# Design review: a minibinder against NTF2-related export protein

The target is NTF2-related export protein from Pancrustacea.

Target sequence, possibly a single domain: MAALVEADRMQVLSACTAAENFTKLYYQFQDKGRHKLHKLYLDEGKLVWNGNPIERKENIQKFFEELPTSVHTITCLDSQPVNVEAVGQQSTILVTTAGFVLFKDRKSPFQQSFLLTAKEDKWKVVSDIFRFQDQITV

Starting binder: SVRAIFDEFKRFVKKNPKISLITLESEVIRYISEVIRYLEKNGSSEEAEKIVKRFLNYIERVLRRARRRQ

Folding the sequences together gives this model.
């Protein structure tokens, strides 16, 4: 019992460390090097941006290049490992961020979730879901 | 067994002294998943508890060294 709890805790900590490093790079690219952003996605990567599906890294890149220049401020970061059992499996982690994004003069709260897999010594985006949080009614 | 998983991880680390941090983190997550599955299926004897603690301590040391190289 104690061993299971300790193993789980270490696995989560490892995922969180990886997530911190990835998100720093991701938002640096998004805000200050957007032309390189496609390099962080798998070729068959998927994005859902405020409910709009966009598939393949080339299309995801074109979509983001049409958005205004952004400044992201991350206030929350969570991560956990995702158990993807298969022969020759790659480690997969779920990363959730929240914070504020400034587009021109408009500051909006947002949440974003990434499903990342390790490939060729890099974490790559498998799936990306982004949503402005000020559009949700309670 | 947990001992077999730990021995395999030690061999992996020794074969890859200059492993990248990303690859090491990925492998650590995978090996810990195997330990968790074993413990969920078989429970944890006193022997298994000791081996897992040593394994996790080893992982922490290997990760710390890899982070300092970066």
């Amino acid at each position: 019992m104690a061993a299971l709890v300790e193993a789980d805790r270490m696995q989560v900590l490892s995922a969180c460390t990886a997530a911190e490093n990835f998100t720093k790079l991701y938002y640096q690219f998004q805000d200050k090097g957007r032309h390189k952003l496609h390099k962080l996605y798998l070729d068959e990567g998927k994005l859902v941006w405020n409910g709009n599906p966009i598939e393949r890294k080339e299309n995801i890149q074109k979509f983001f290049e049409e958005l205004p220049t952004s400044v992201h401020t991350i206030t929350c970061l969570d991560s956990q490992p995702v158990n993807v059992e298969a022969v020759g499996q790659q480690s997969t982690i779920l990363v959730t961020t929240a914070g504020f994004v400034l587009f021109k003069d408009r500051k909006s709260p947002f949440q974003q979730s990434f499903l990342l897999t390790a490939k060729e010594d890099k974490w790559k985006v498998v799936s990306d879901i982004f949503r402005f949080q000020d559009q949700i009614t309670v | 067994s947990v001992r077999a998983i730990f021995d395999e991880f030690k061999r992996f680390v020794k074969k890859n002294p200059k492993i990248s941090l990303i690859t090491l983190e990925s492998e650590v997550i995978r090996y810990i998943s195997e330990v968790i599955r074993y413990l969920e299926k078989n429970g944890s004897s006193e022997e298994a508890e000791k081996i897992v603690k040593r394994f996790l301590n080893y992982i922490e040391r290997v990760l710390r060294r890899a982070r300092r190289r970066q």

All structures and binding outcomes here are computed predictions, not laboratory measurements.

## 1. V35I and L63N

Binder V35, in helix 2, has no stable target contact, and L63, in helix 3, only grazes target S14. For V35I with L63N, predicted binding is about unchanged from the starting design, which remains the baseline. Neither new residue engages the target, suggesting that both positions are peripheral.

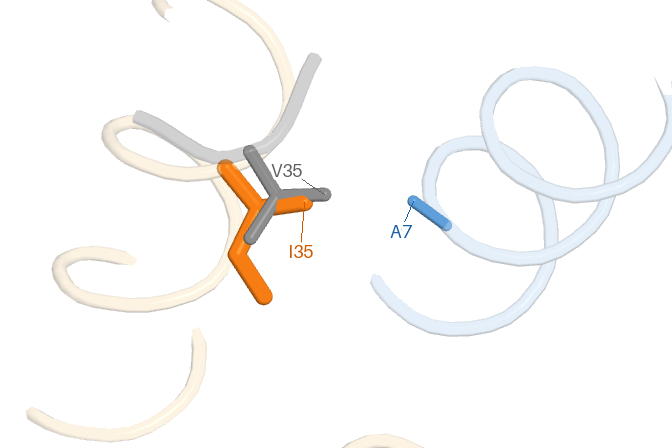
V35I near target A7, with the old side chain in gray, the new one in orange and the target in blue. Each close-up shows one of several predicted models, with close polar atoms joined by dashes; the description keeps to bonds found in a majority of the models.

## 2. L56V

Binder L56, in helix 3, rests against target E6, A7 and M10. Introducing L56V is predicted to lower binding. Valine keeps E6 and M10 but loses A7, while binder I32 loses M10 and binder E60 picks it up. The shorter side chain probably leaves this patch underfilled.

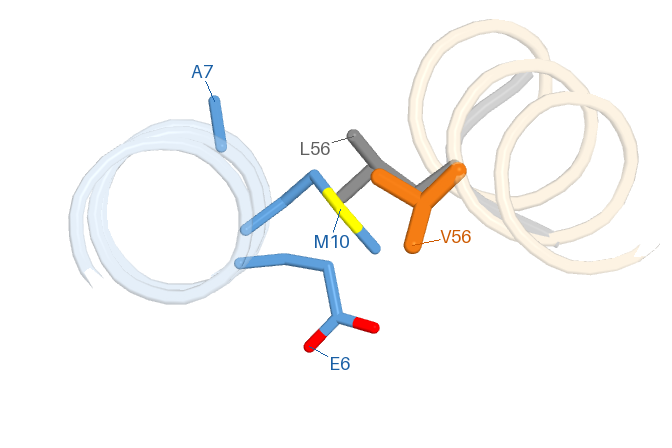
L56V with target E6, A7 and M10.

## 3. S20H

Binder S20, in a loop, hydrogen-bonds to D121 in a target loop. Modelling S20H suggests better binding. Histidine trades the hydrogen bond for packing against D121, perhaps because its compact, polar ring covers more surface while still suiting an acidic neighbour. S20H joins the baseline.

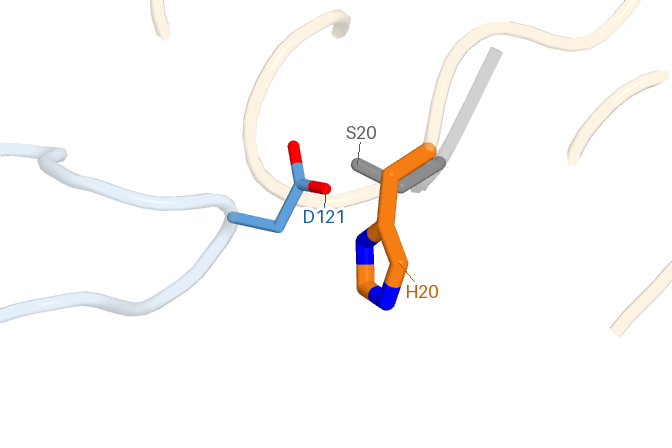
S20H beside target D121.

## 4. K53E

Binder K53, in helix 3, brushes target E6. With K53E in place, the binder is predicted to roughly match the baseline. Glutamate makes no lasting target contact, and tolerance of the charge reversal suggests that attraction to E6 contributes little. The baseline keeps K53.

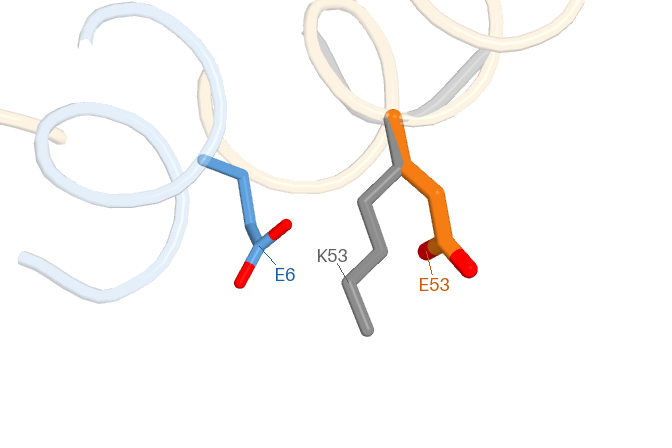
K53E beside target E6.

## 5. T23Y

Binder T23, early in helix 2, hydrogen-bonds to target D121. The candidate carries T23Y, and its predicted grip loosens sharply. No reliable bound arrangement emerges, so new contacts cannot be read. Tyrosine may be too long to put its hydroxyl where threonine's sits.

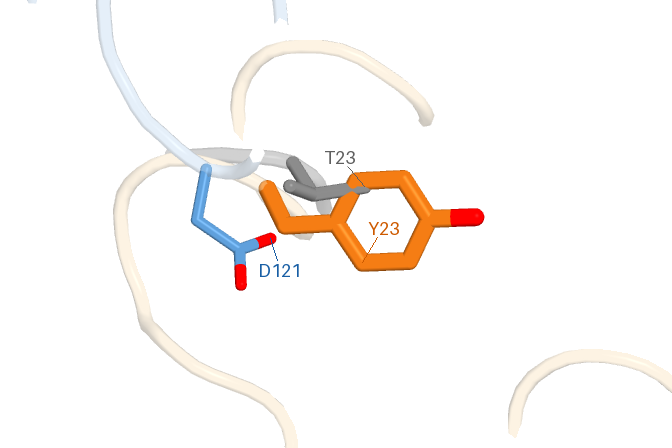
T23Y with target D121.

## 6. I32W

Binder I32, in helix 2, nestles against A7, M10 and Q11 on the target helix. For I32W, predicted binding is far weaker than the baseline's. The binder cannot be placed with confidence, plausibly because the bulky indole holds the two helices apart.

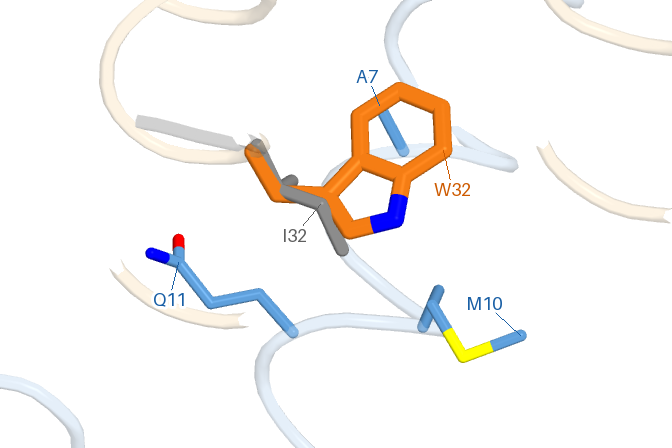
I32W with target A7, M10 and Q11.

## 7. R30Q

Binder R30, in helix 2, lies against target loop residue Q89. Introducing R30Q is expected to lower binding greatly, and the modelled complex becomes uncertain. Glutamine is both shorter and uncharged, so lost reach or lost charge could be responsible.

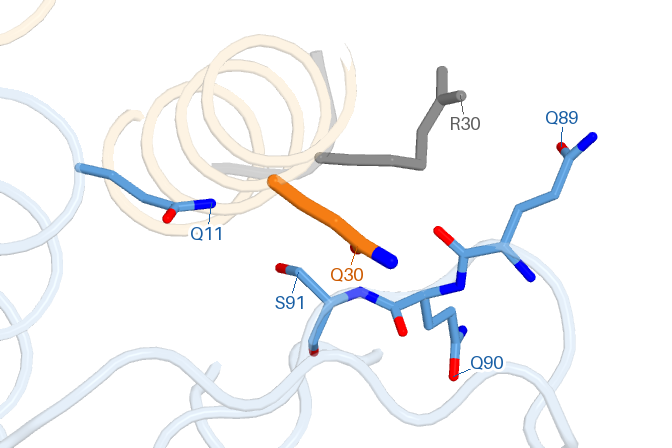
R30Q, laid onto the earlier design's pose, with target Q11, Q89, Q90 and S91.

## 8. H20Y

Binder H20 leans on target D121. Modelling H20Y suggests much poorer binding. Tyrosine finds no stable partner, and binder I22 also loses D121, although binder I29 gains target W123. A ring alone seems insufficient: the smaller, more polar serine and histidine both engage the aspartate.

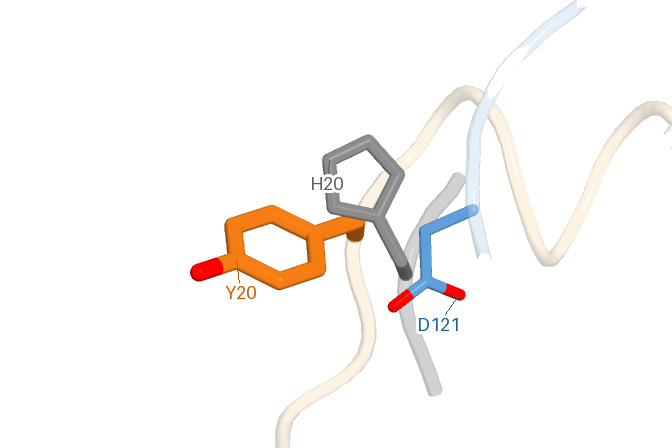
H20Y beside target D121.

## 9. R30K

R30K replaces the binder arginine that contacts target Q89. With lysine in place, the binder is predicted to be about level with the baseline, which keeps R30. Lysine only skims target Q89 and S91. Since glutamine fares so much worse, positive charge may matter more than close packing here.

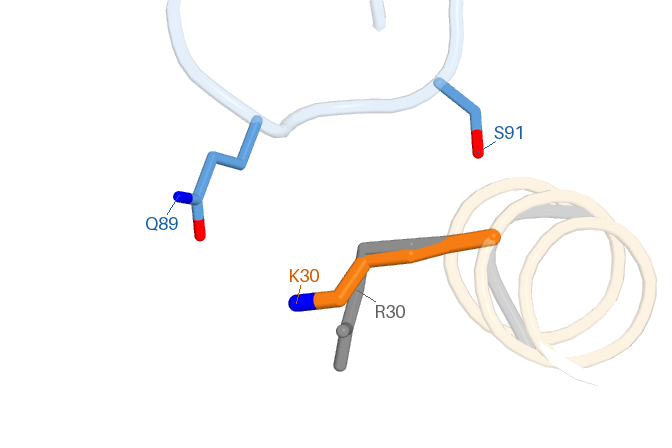
R30K with target Q89 and S91.

## 10. E40D

Binder E40, late in helix 2, sits against target L4. The substitution is E40D, and the predicted grip loosens. Aspartate hardly reaches L4. The charge is the same, so the likely loss is glutamate's extra methylene, which offers the leucine some nonpolar surface.

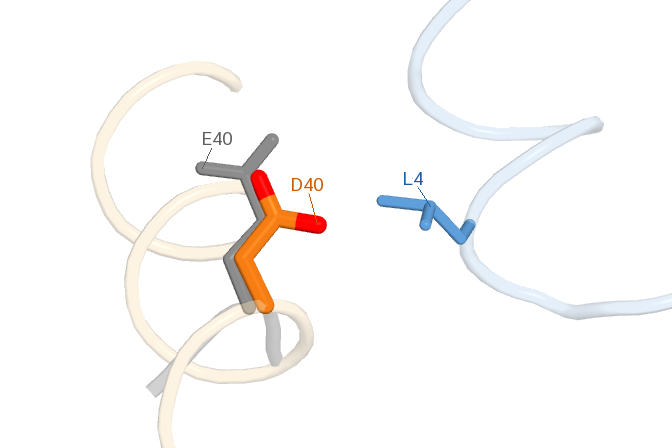
E40D beside target L4.

## 11. I36M

In the baseline, binder I36 in helix 2 contacts target L4 and A7. For I36M, computed binding is essentially unchanged. Methionine keeps these partners and also reaches target D8, so either medium-sized hydrophobic side chain seems adequate. The baseline retains I36.

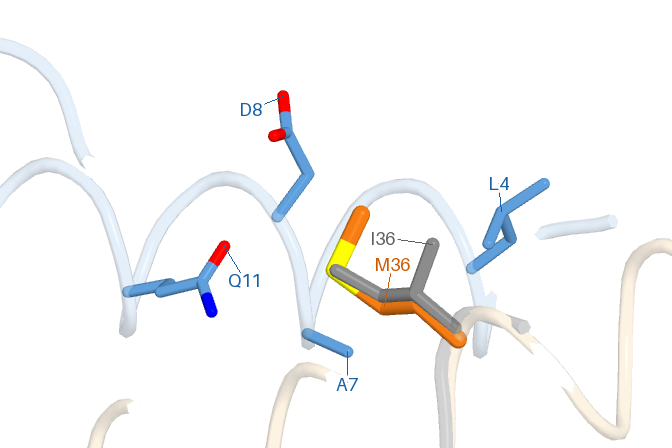
I36M with target L4, A7, D8 and Q11.

## 12. I32H

I32H changes the binder residue seated among target A7, M10 and Q11. Introducing it is predicted to lower binding sharply, leaving no dependable model of the complex. Histidine is much smaller than tryptophan, so bulk alone is unlikely to explain both results. A rigid, flat ring may fit poorly, with histidine's polarity an added cost.

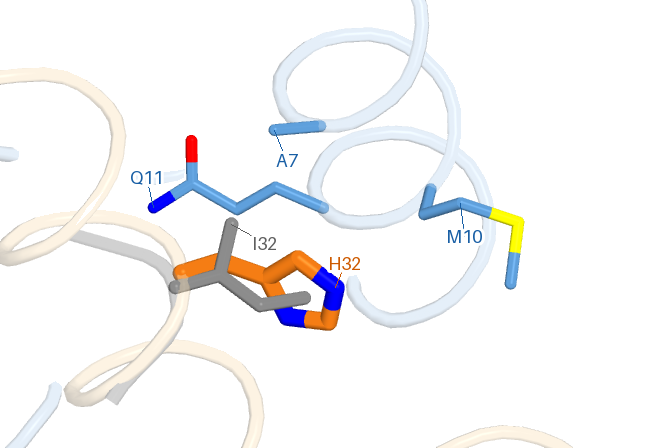
I32H with target A7, M10 and Q11.

## 13. E25Q and I32M

In binder helix 2, E25 lightly touches target T17, A18 and W123, while I32 contacts target A7, M10 and Q11. Modelling E25Q with I32M suggests better binding, and both enter the baseline.

Each new residue keeps its predecessor's partners. Elsewhere, binder V28, I36 and E49 gain packing with target M10, D8 and A2 respectively, and binder L56 loses target A7. Flexible methionine may let the helices settle together, or removing the glutamate's charge may help. Neither substitution is tested alone, so neither can take the credit.

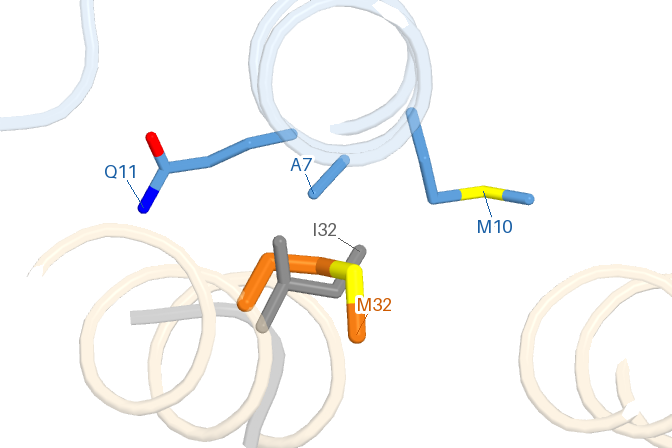
I32M with target A7, M10 and Q11.

## 14. L56V

L56V returns on a baseline where binder L56 contacts only target E6 and M10. With valine in place, the binder is predicted to roughly match that baseline. Valine keeps both partners, although binder E49 loses its packing with target A2 and its hydrogen bond to the backbone of target A3. Unlike in candidate 2, there is no A7 contact to give up, which may explain the different outcome. L56 stays.

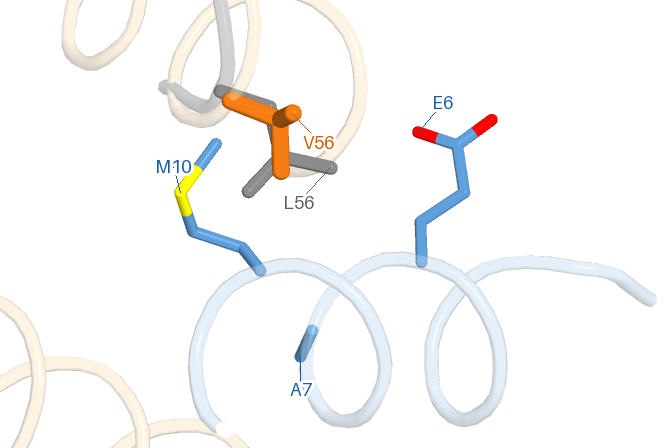
L56V beside target E6, A7 and M10.

## 15. S33N and I36W

In binder helix 2, S33 hydrogen-bonds to target Q11, and I36 lies against target L4, A7 and D8. The candidate carries S33N and I36W, and its predicted grip loosens.

Asparagine only grazes Q11, and tryptophan loses A7. Binder I29 also loses its packing and backbone hydrogen bond with Q11, and binder E40 loses L4. The larger side chains may push the helices out of alignment, but their effects cannot be separated.

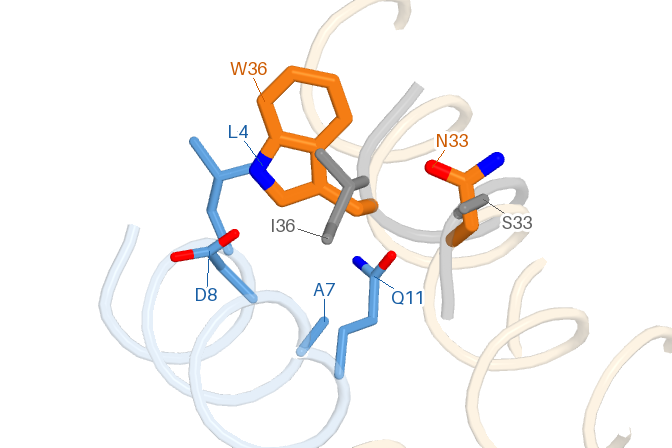
I36W and S33N with target L4, A7, D8 and Q11.

## 16. R37F

Binder R37, in helix 2, hydrogen-bonds to target N83 in the starting design but has no stable partner in the baseline. For R37F, predicted binding is about unchanged. Phenylalanine also stays clear of the target, suggesting that this position now contributes little. The baseline keeps R37.

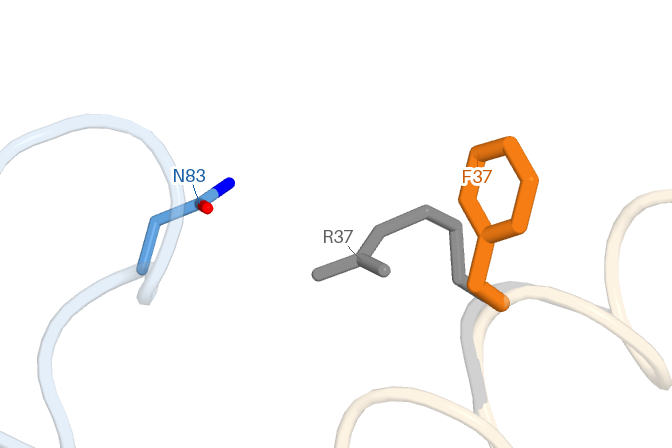
R37F near target N83.

## 17. I22P

Binder I22, at the beginning of helix 2, contacts target D121, K122 and W123. Introducing I22P is predicted to raise binding, and it joins the baseline. Proline keeps the same partners, while binder Q25 now packs against target A18 and hydrogen-bonds to target W123. Proline is often well tolerated in a helix's first turn, and its rigid ring may steady this end of the interface.

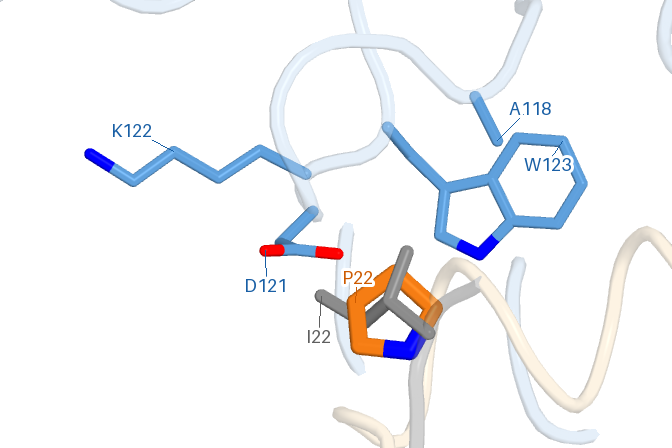
I22P with target A118, D121, K122 and W123.

## 18. L39V

Binder L39, late in helix 2, covers target A3 and L4. Modelling L39V suggests poorer binding. Valine loses A3 and scarcely meets L4, probably because it is too short to span the gap. Its lower helix propensity may add to the cost.

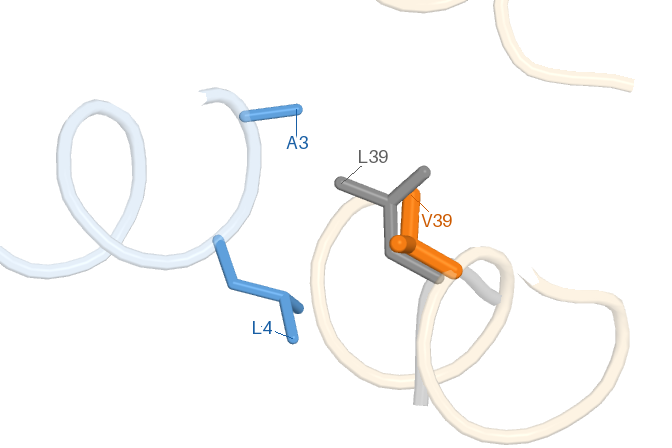
L39V with target A3 and L4.

## 19. P22M

Binder P22 sits against target D121, K122 and W123. With P22M in place, the binder is predicted to fall far below the baseline. Methionine retains only W123, binder H20 loses D121, and binder Q25 loses target A18 and its hydrogen bond to W123. Binder Q25, I29 and R30 instead pack against target T17, W123 and Q89 respectively. This end of the helix seems to shift, suggesting that the site prefers compact proline or isoleucine to a long, flexible chain.

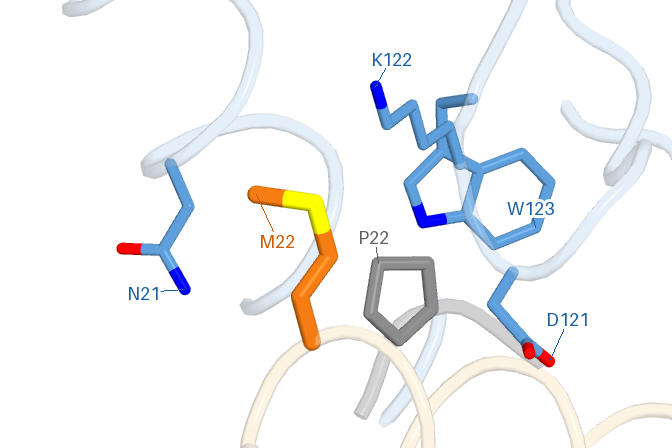
P22M with target N21, D121, K122 and W123.

## The final design

The best design is candidate 17, which carries S20H, I22P, E25Q and I32M. It is predicted to bind far better than the starting design, and its interface is modelled with confidence.

Final binder: SVRAIFDEFKRFVKKNPKIHLPTLQSEVIRYMSEVIRYLEKNGSSEEAEKIVKRFLNYIERVLRRARRRQ

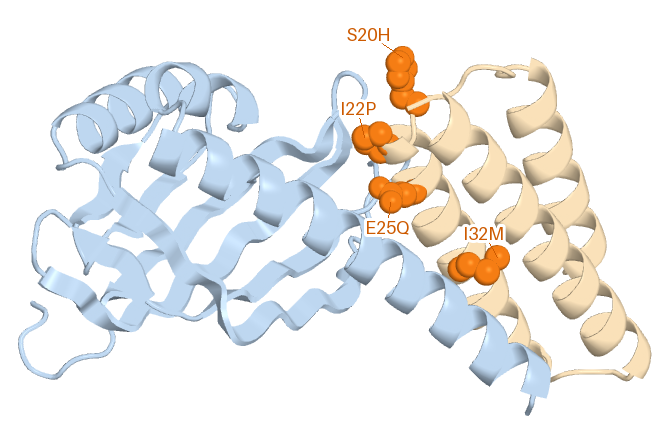
The final complex, with the target in pale blue, the binder in pale orange and the side chains changed by S20H, I22P, E25Q and I32M as orange spheres.

## What this target wants from a binder

Along the target's N-terminal helix, the predictions favor a continuous aliphatic surface, supplied by binder V28, I29, M32, I36 and L39 and flanked by V52, L56 and I59. Binder position 32 suits methionine or isoleucine, but not tryptophan or histidine. Position 36 also accepts isoleucine or methionine. Length appears to matter at binder L39 and E40, and at L56 when it reaches target A7. The favored designs keep hydrogen bonds from binder S33 and the I29 backbone to target Q11, which the S33N and I36W pair disrupts.

Around target D121, K122 and W123, the predictions favor compact binder residues: histidine at 20, proline at 22 and a hydrogen-bonding threonine at 23, with Q25 bonding to W123. They disfavor tyrosine at 20 or 23 and methionine at 22.

At the target loop from Q89 to S91, binder S26 provides hydrogen bonds, though no candidate varies it, and binder position 30 favors arginine or lysine over glutamine. Binder positions 35, 37, 53 and 63 show little predicted response to the substitutions tried.